# Tuning a nanobody against the protease Prp

The starting design is a nanobody modelled against Prp, a ribosomal processing cysteine protease from Bacillota.

Target sequence: MIRAEFFTFSDGESAGFRVSGHSGAGEAGYDIVCAAVSSAAYLVANAITDVAGIKASVHVKDGDMDCKIAPEDAEACAVLLKGLRFHLMALSRQYPQNIQIIDTEV

Starting nanobody: EVQLVESGGGLVQTGDSLRLSCAASGSILSGNSVAWFRQAPGKQRELVARVSRKGGIYYADFAKVRFTISRDTAKQTVYLQMSSLRPEDTAVYYCAVYYNARWYWGQGTQVTVSS

Predicted structure:
Amino acid sequence: MIRAEFFTFSDGESAGFRVSGHSGAGEAGYDIVCAAVSSAAYLVANAITDVAGIKASVHVKDGDMDCKIAPEDAEACAVLLKGLRFHLMALSRQYPQNIQIIDTEV
Amino acid sequence: EVQLVESGGGLVQTGDSLRLSCAASGSILSGNSVAWFRQAPGKQRELVARVSRKGGIYYADFAKVRFTISRDTAKQTVYLQMSSLRPEDTAVYYCAVYYNARWYWGQGTQVTVSS
């Protein structure tokens, strides 16, 4: 089960994300879903850090990735983070046994 | 043209209160995030408080107890009520609105808190 957690600040603005549980276990179909989730997560993290030039806290370990932004960067990152959430919600409808979407206030 | 004009700054003593006001041009505060930032000498500008597009409110940790942000969209004005002021609150305070994918800034108002 891939866990895609989306963080929000107390005013409801997007604060980041964490994806975990995509360790590359050998099950067919699960690997494809893990690759899709990983690709989308890296796209958004790279767009924030390397394209928008925003200092975000990014940590990557085997099967676990998080990206967190400062409160003052919420508006600048909103489209990217909400876009990721929308995209992973759509994937979770296609693969309901493989992806769980979690919302957490920080 | 986006215009933001802060007022209400000044020299006060520790423990005093101040109310900052920011007048905005047109109807720019309707439907847009509005915020107060501050910048102390030699430091980076930092977020104090924000009212998001949907009306949610965020406070930085140092502001949660002592400061209150509010917005009057009919008057196109945003306020920062500051209480229990401390010398470390000394800074230029900026009103800002997030509009057309960027922050627009006022010129700032100086708040100086003496011992």

Numbering runs sequentially along each chain, without an antibody scheme. The structures are models, so read every binding effect as a prediction, not a measurement.

The nanobody sits on an acidic patch formed by a target loop (Phe9, Ser10, Asp11, Glu13) and helical residues (Pro71, Glu72, Ala74, Glu75, Ala76). Its CDR2 supplies Arg50, which forms salt bridges with Asp11 and Glu75, along with Ser52 and Tyr58, which both meet the loop. Ser33 in CDR1 and Tyr98 and Trp103 in CDR3 gather around target Glu75, while framework residues Phe37 and Leu47 rest against target Glu72.

Every swap is made in the nanobody, and each variant is compared with its parent, the best design so far.

## Ile57 to Arg

What does a positive charge do at this CDR2 position?

Prediction: Binding is essentially unchanged, and the parent stays. Ile57 only grazes target Ser10 and Asp11. Arg57 hydrogen-bonds to Ser10, but through its backbone, and its charge finds no salt bridge.

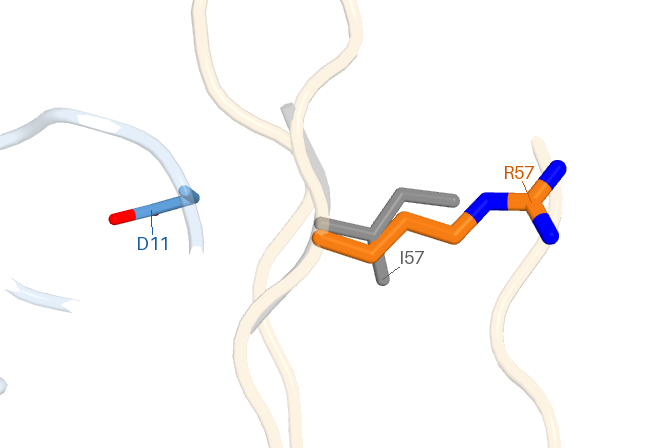
Ile57 to Arg near target Asp11, with the old side chain gray, the new one orange and target residues blue. Here and below, any dashes link polar atoms that lie close in one sampled model; the text counts only contacts that most of the models share.

## Arg50 to Leu and Ser52 to Tyr

How does CDR2 fare with two greasier side chains?

Prediction: The variant ranks far lower, with no reliable pose. In the parent, Arg50 bridges target Asp11 and Glu75 and hydrogen-bonds to the Pro71 backbone, while Ser52 bonds to the Asp11 backbone. Leucine cannot make salt bridges and tyrosine may be too bulky, though either swap could be responsible.

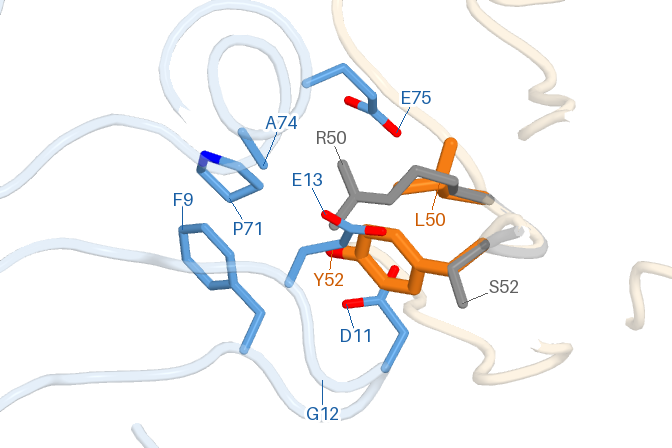
Arg50 to Leu and Ser52 to Tyr, laid onto the parent's pose, near target Asp11, Glu13, Pro71 and Glu75.

## Ser33 to Gly

What happens when this CDR1 side chain is removed?

Prediction: The modelled interface deteriorates. Ser33 hydrogen-bonds to target Glu75 and packs against it, whereas glycine hardly reaches it. The nanobody's Tyr98 gains contact with target Ala76, but that apparently does not make up for the missing hydroxyl.

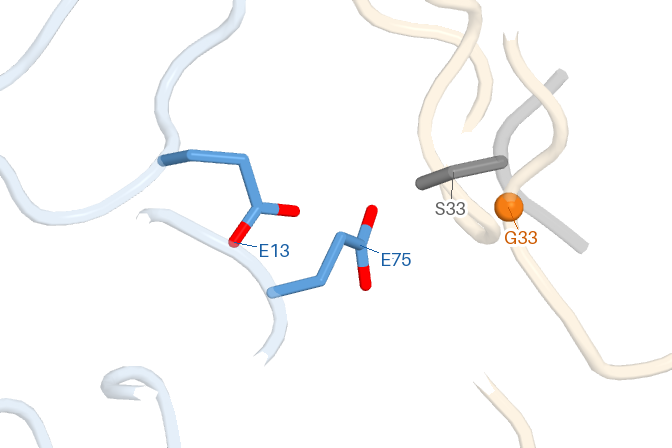
Ser33 to Gly, with target Glu13 and Glu75.

## Gly56 to Asp and Tyr58 to Lys

What do two opposite charges do in CDR2?

Prediction: This is a much poorer predicted binder, and it cannot be placed with confidence. Gly56 lies at the edge of target Asp11, where another acid might be repelled. Tyr58 covers target Phe9, Asp11 and Pro71 with a ring that lysine lacks. This pair cannot separate the two effects.

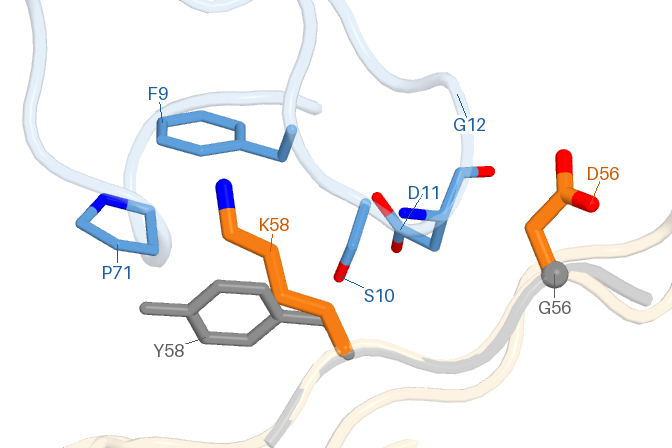
Gly56 to Asp and Tyr58 to Lys, laid onto the parent's pose, near target Phe9, Asp11 and Pro71.

## Tyr58 to Lys

How does the lysine behave alone?

Prediction: It scores far below the parent, again without a dependable pose, so this swap is enough to do the damage. Although target Asp11 offers a negative charge, Phe9 and Pro71 probably need a broad, flat partner.

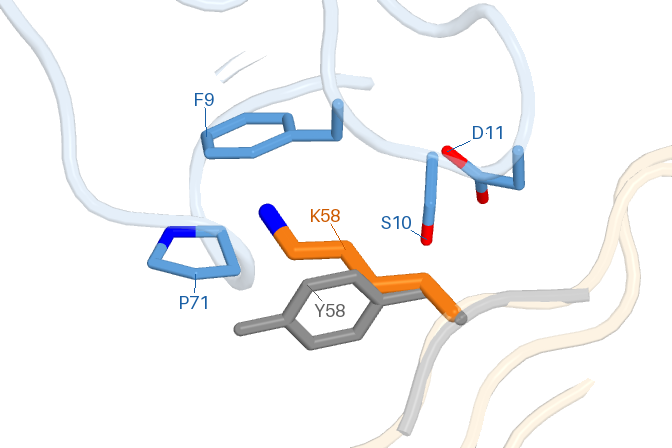
Tyr58 to Lys, laid onto the parent's pose, with target Phe9, Ser10, Asp11 and Pro71.

## Tyr58 to Lys and Trp103 to Lys

What if a second lysine goes into CDR3?

Prediction: Binding is greatly reduced, and the pose remains uncertain. Trp103 packs against target Glu75 in the parent, so lysine there could in principle form a salt bridge. It does not rescue Lys58, and its own effect stays unknown.

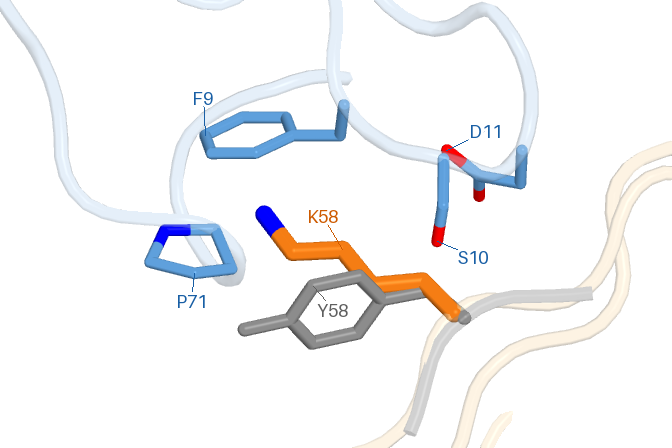
Tyr58 to Lys from this pair, laid onto the parent's pose, near target Phe9, Asp11 and Pro71.

## Tyr58 to Asp

How does a negative charge compare at position 58?

Prediction: The variant ranks far below the parent and finds no convincing pose. Aspartate gives up the ring over target Phe9 and Pro71 and brings an acid near Asp11. Since both charges fare badly, the lost ring is the likely common cause.

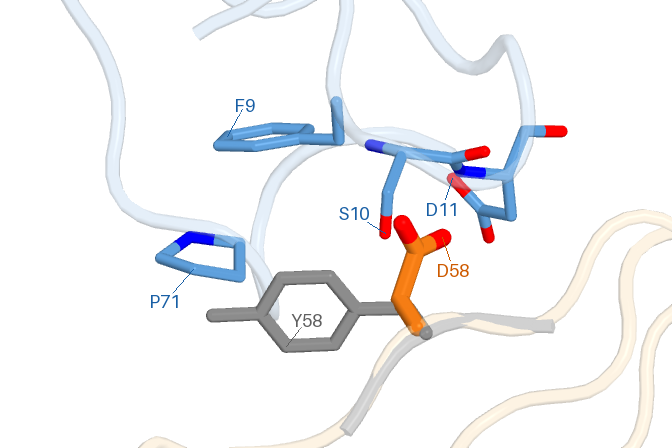
Tyr58 to Asp, laid onto the parent's pose, with target Phe9, Ser10, Asp11 and Pro71.

## Tyr58 to Trp and Tyr98 to Asn

What comes of enlarging one ring and removing another?

Prediction: The modelled interface improves, and this variant becomes the parent. Trp58 covers the same target residues as tyrosine (Phe9, Asp11 and Pro71), and Asn98 keeps the contact with Glu75. Elsewhere, Arg50 now touches target Glu13, and Trp103 hydrogen-bonds to the Glu72 backbone. A broader ring and a smaller polar residue may both help, but neither is tested alone.

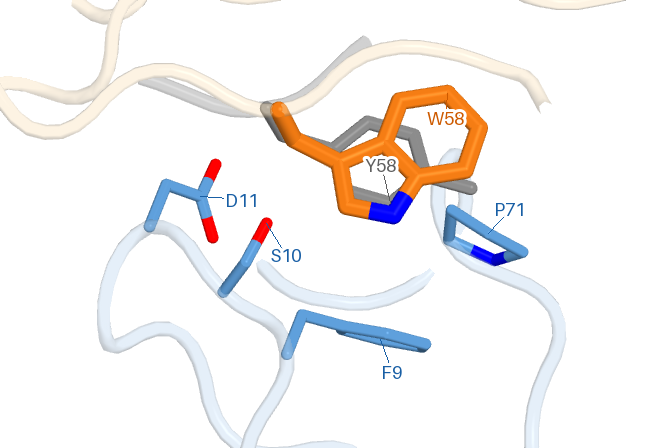
Tyr58 to Trp from this pair, with target Phe9, Ser10, Asp11 and Pro71.

## Gly56 to Met and Asn98 to Phe

How are two hydrophobic additions received?

Prediction: The variant scores far below its parent, and its placement is unreliable. Methionine adds bulk where Gly56 just brushes target Asp11, and phenylalanine replaces a polar amide beside Glu75. Either may suit these acidic surroundings poorly.

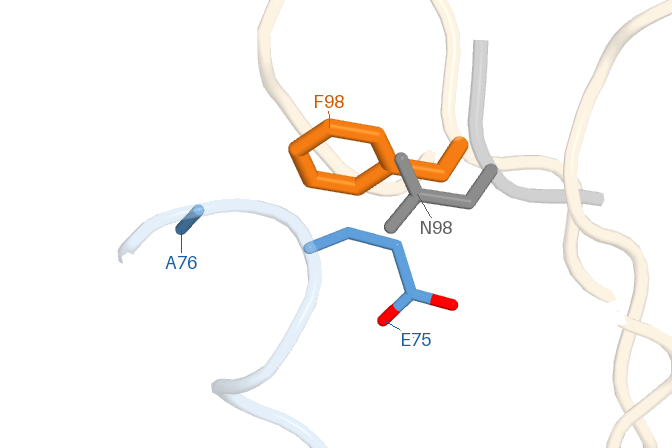
Asn98 to Phe from this pair, with target Glu75 and Ala76.

## Ser33 to Asn

What does an amide do in place of the hydroxyl?

Prediction: This is a better predicted binder, and Asn33 is carried forward. Serine hydrogen-bonds only to target Glu75, while asparagine reaches both Glu13 and Glu75. Linking the two acids seems to outweigh the packing that the nanobody's Ser52 loses against target Asp11 and Glu13.

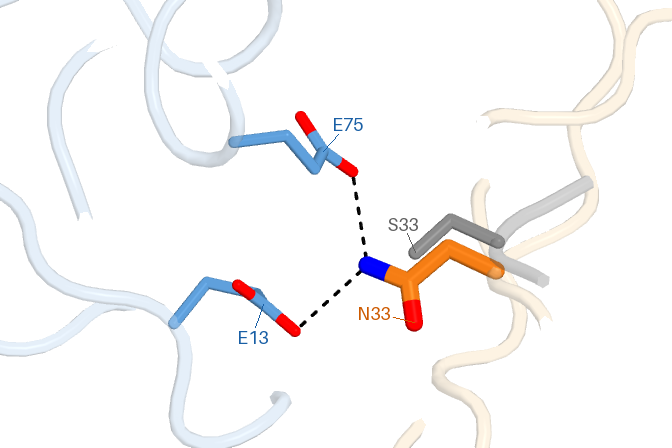
Ser33 to Asn, with target Glu13 and Glu75.

## Asn33 to Asp and Trp58 to Tyr

What follows from an acid at 33 and the original ring at 58?

Prediction: The modelled interface deteriorates sharply, leaving no trustworthy pose. Aspartate cannot donate Asn33's hydrogen bonds and would face target Glu13 and Glu75 with a like charge. It is the likelier culprit, since Tyr58 covers target Phe9 and Pro71 in the starting design, but the swaps are not separated.

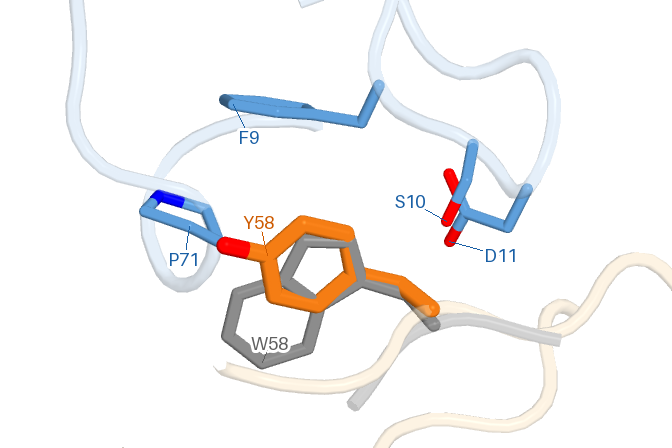
Trp58 to Tyr from this pair, with target Phe9, Ser10, Asp11 and Pro71.

## Arg50 to Asn

What happens with a neutral, polar side chain at 50?

Prediction: Binding is much reduced, and no pose is well supported. Arg50 pairs with target Asp11 and Glu75, touches Glu13 and bonds to the Pro71 backbone. Asparagine probably lacks both the charge and the reach for that job.

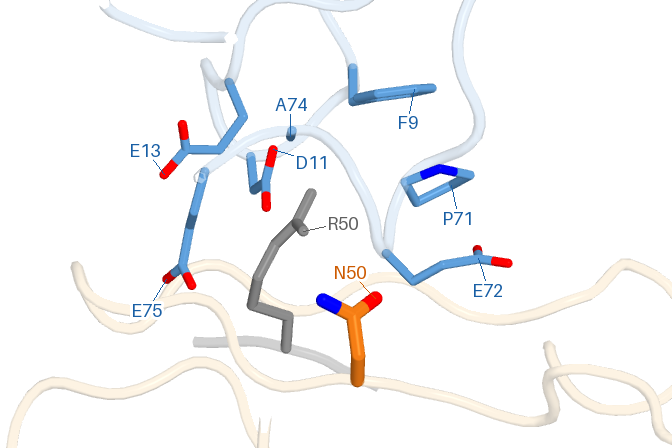
Arg50 to Asn, with target Asp11, Glu13, Pro71 and Glu75 among the residues drawn.

## Asn33 to Val and Ile57 to Thr

How do two small, branched side chains fit?

Prediction: The variant ranks far lower, and its position on the target is uncertain. Valine cannot replace Asn33's hydrogen bonds to target Glu13 and Glu75. In this parent Ile57 bonds to target Ser10 through its backbone, which threonine could also do. That points toward valine without proving it.

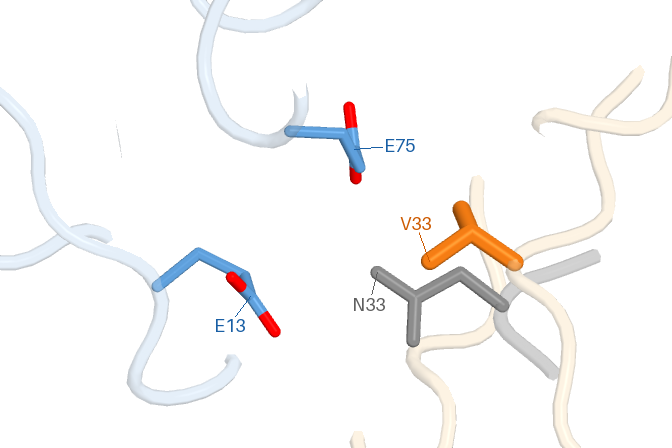
Asn33 to Val from this pair, with target Glu13 and Glu75.

## Gly56 to Arg

What does a long, basic side chain do beside target Asp11?

Prediction: It scores far below the parent. Where glycine hardly makes contact, Arg56 packs against Asp11 and hydrogen-bonds to the target's Ser10 backbone. These added contacts do not explain the drop. Perhaps CDR2 needs a backbone shape that glycine adopts most easily.

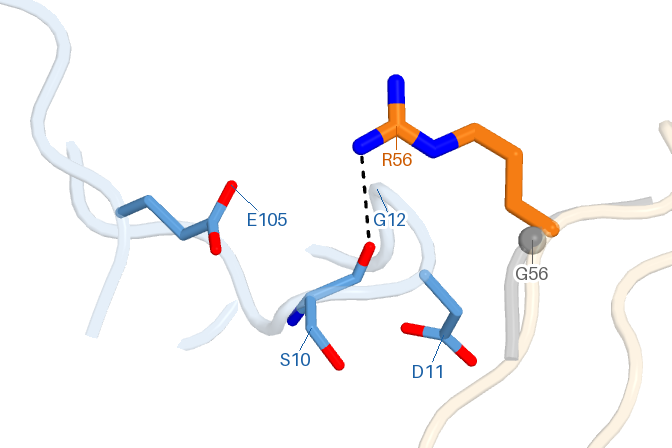
Gly56 to Arg, with target Ser10, Asp11, Gly12 and Glu105.

## Ile57 to His

How does a polar ring do at 57?

Prediction: Binding is about the same, so Ile57 stays. Histidine keeps the backbone hydrogen bond to target Ser10 and adds one between its backbone and that of Asp11. As with arginine here, the side chain seems to matter little.

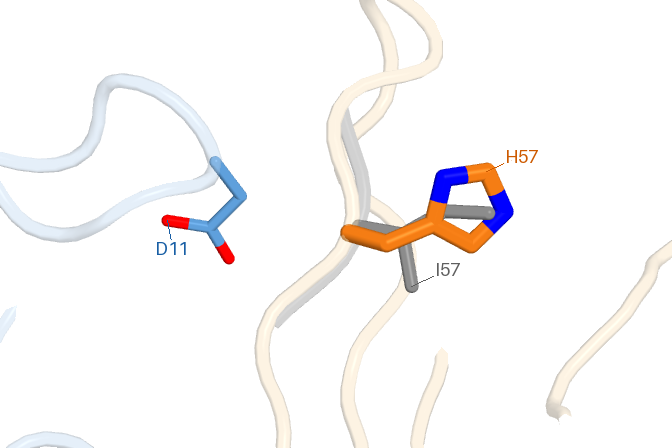
Ile57 to His, with target Asp11.

## Arg50 to Lys

What changes when one positive side chain replaces another?

Prediction: The variant ranks higher and becomes the parent. Lys50 keeps the salt bridges with target Asp11 and Glu75 and the hydrogen bond to the Pro71 backbone. It trades packing against Glu13 for packing against Glu75, so its compact charged tip may fit better between the acids.

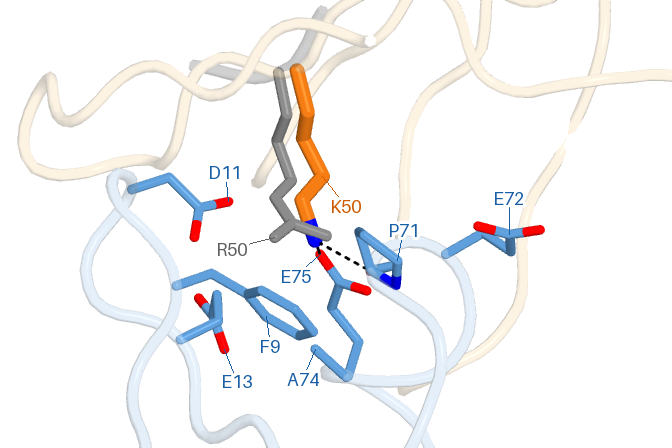
Arg50 to Lys, with target Asp11, Glu13, Pro71 and Glu75 among the residues drawn.

## Asn98 to Lys

What about a lysine in CDR3, next to target Glu75?

Prediction: This is a far poorer predicted binder, with no credible pose. Asn98 packs against Glu75, and the parent's contacts do not explain why an opposite charge fares so badly. It may compete with Lys50, which already pairs with that acid.

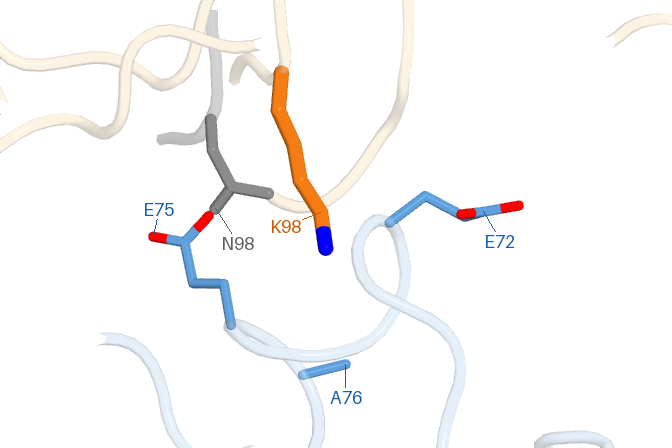
Asn98 to Lys, with target Glu72, Glu75 and Ala76.

## Gly56 to Lys

How does lysine fare at position 56?

Prediction: Binding is greatly reduced, and the pose is unresolved. Gly56 only skims target Ser10 and Asp11, yet every variant that replaces it ranks far lower. Arginine and lysine each do so alone, which supports a structural role for the glycine.

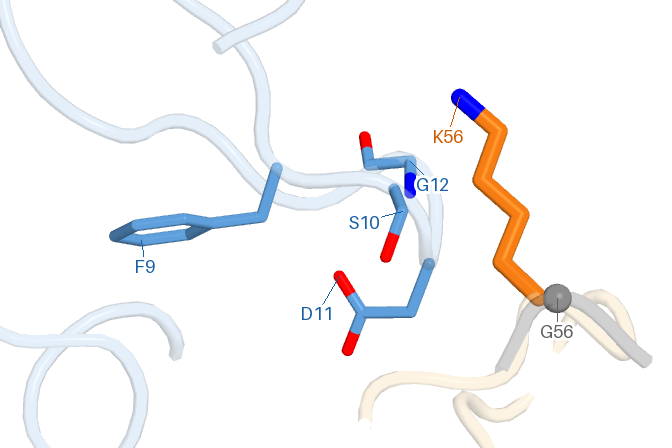
Gly56 to Lys, laid onto the parent's pose, with target Phe9, Ser10, Asp11 and Gly12.

## What this target wants

The best design carries Ser33 to Asn, Arg50 to Lys, Tyr58 to Trp and Tyr98 to Asn. It ranks far above the start and has a confidently predicted interface.

Final nanobody: EVQLVESGGGLVQTGDSLRLSCAASGSILSGNNVAWFRQAPGKQRELVAKVSRKGGIWYADFAKVRFTISRDTAKQTVYLQMSSLRPEDTAVYYCAVNYNARWYWGQGTQVTVSS

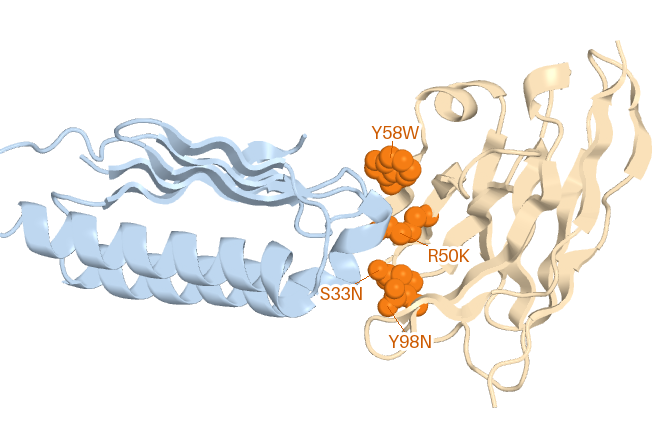
The final complex, with the target pale blue, the nanobody pale orange and the changed side chains as orange spheres.

The predictions favor a positive charge at nanobody position 50, preferably lysine, bridging target Asp11 and Glu75. They favor a neutral hydrogen-bond donor at 33, where asparagine links target Glu13 and Glu75, and an aromatic ring at 58 over target Phe9 and Pro71. Trp58 and Asn98 are favored as a pair.

Around this core, the nanobody's Ser52 and Trp103 bond to the target backbone, while Phe37 and Leu47 pack against target Glu72. Position 57 works through its backbone and accepts isoleucine, arginine or histidine.

The predictions argue against removing the charge at 50, the donor at 33 or the ring at 58, and against replacing Gly56. Acidic as this patch is, adding positive charge at 56, 58 or 98 reduces predicted binding.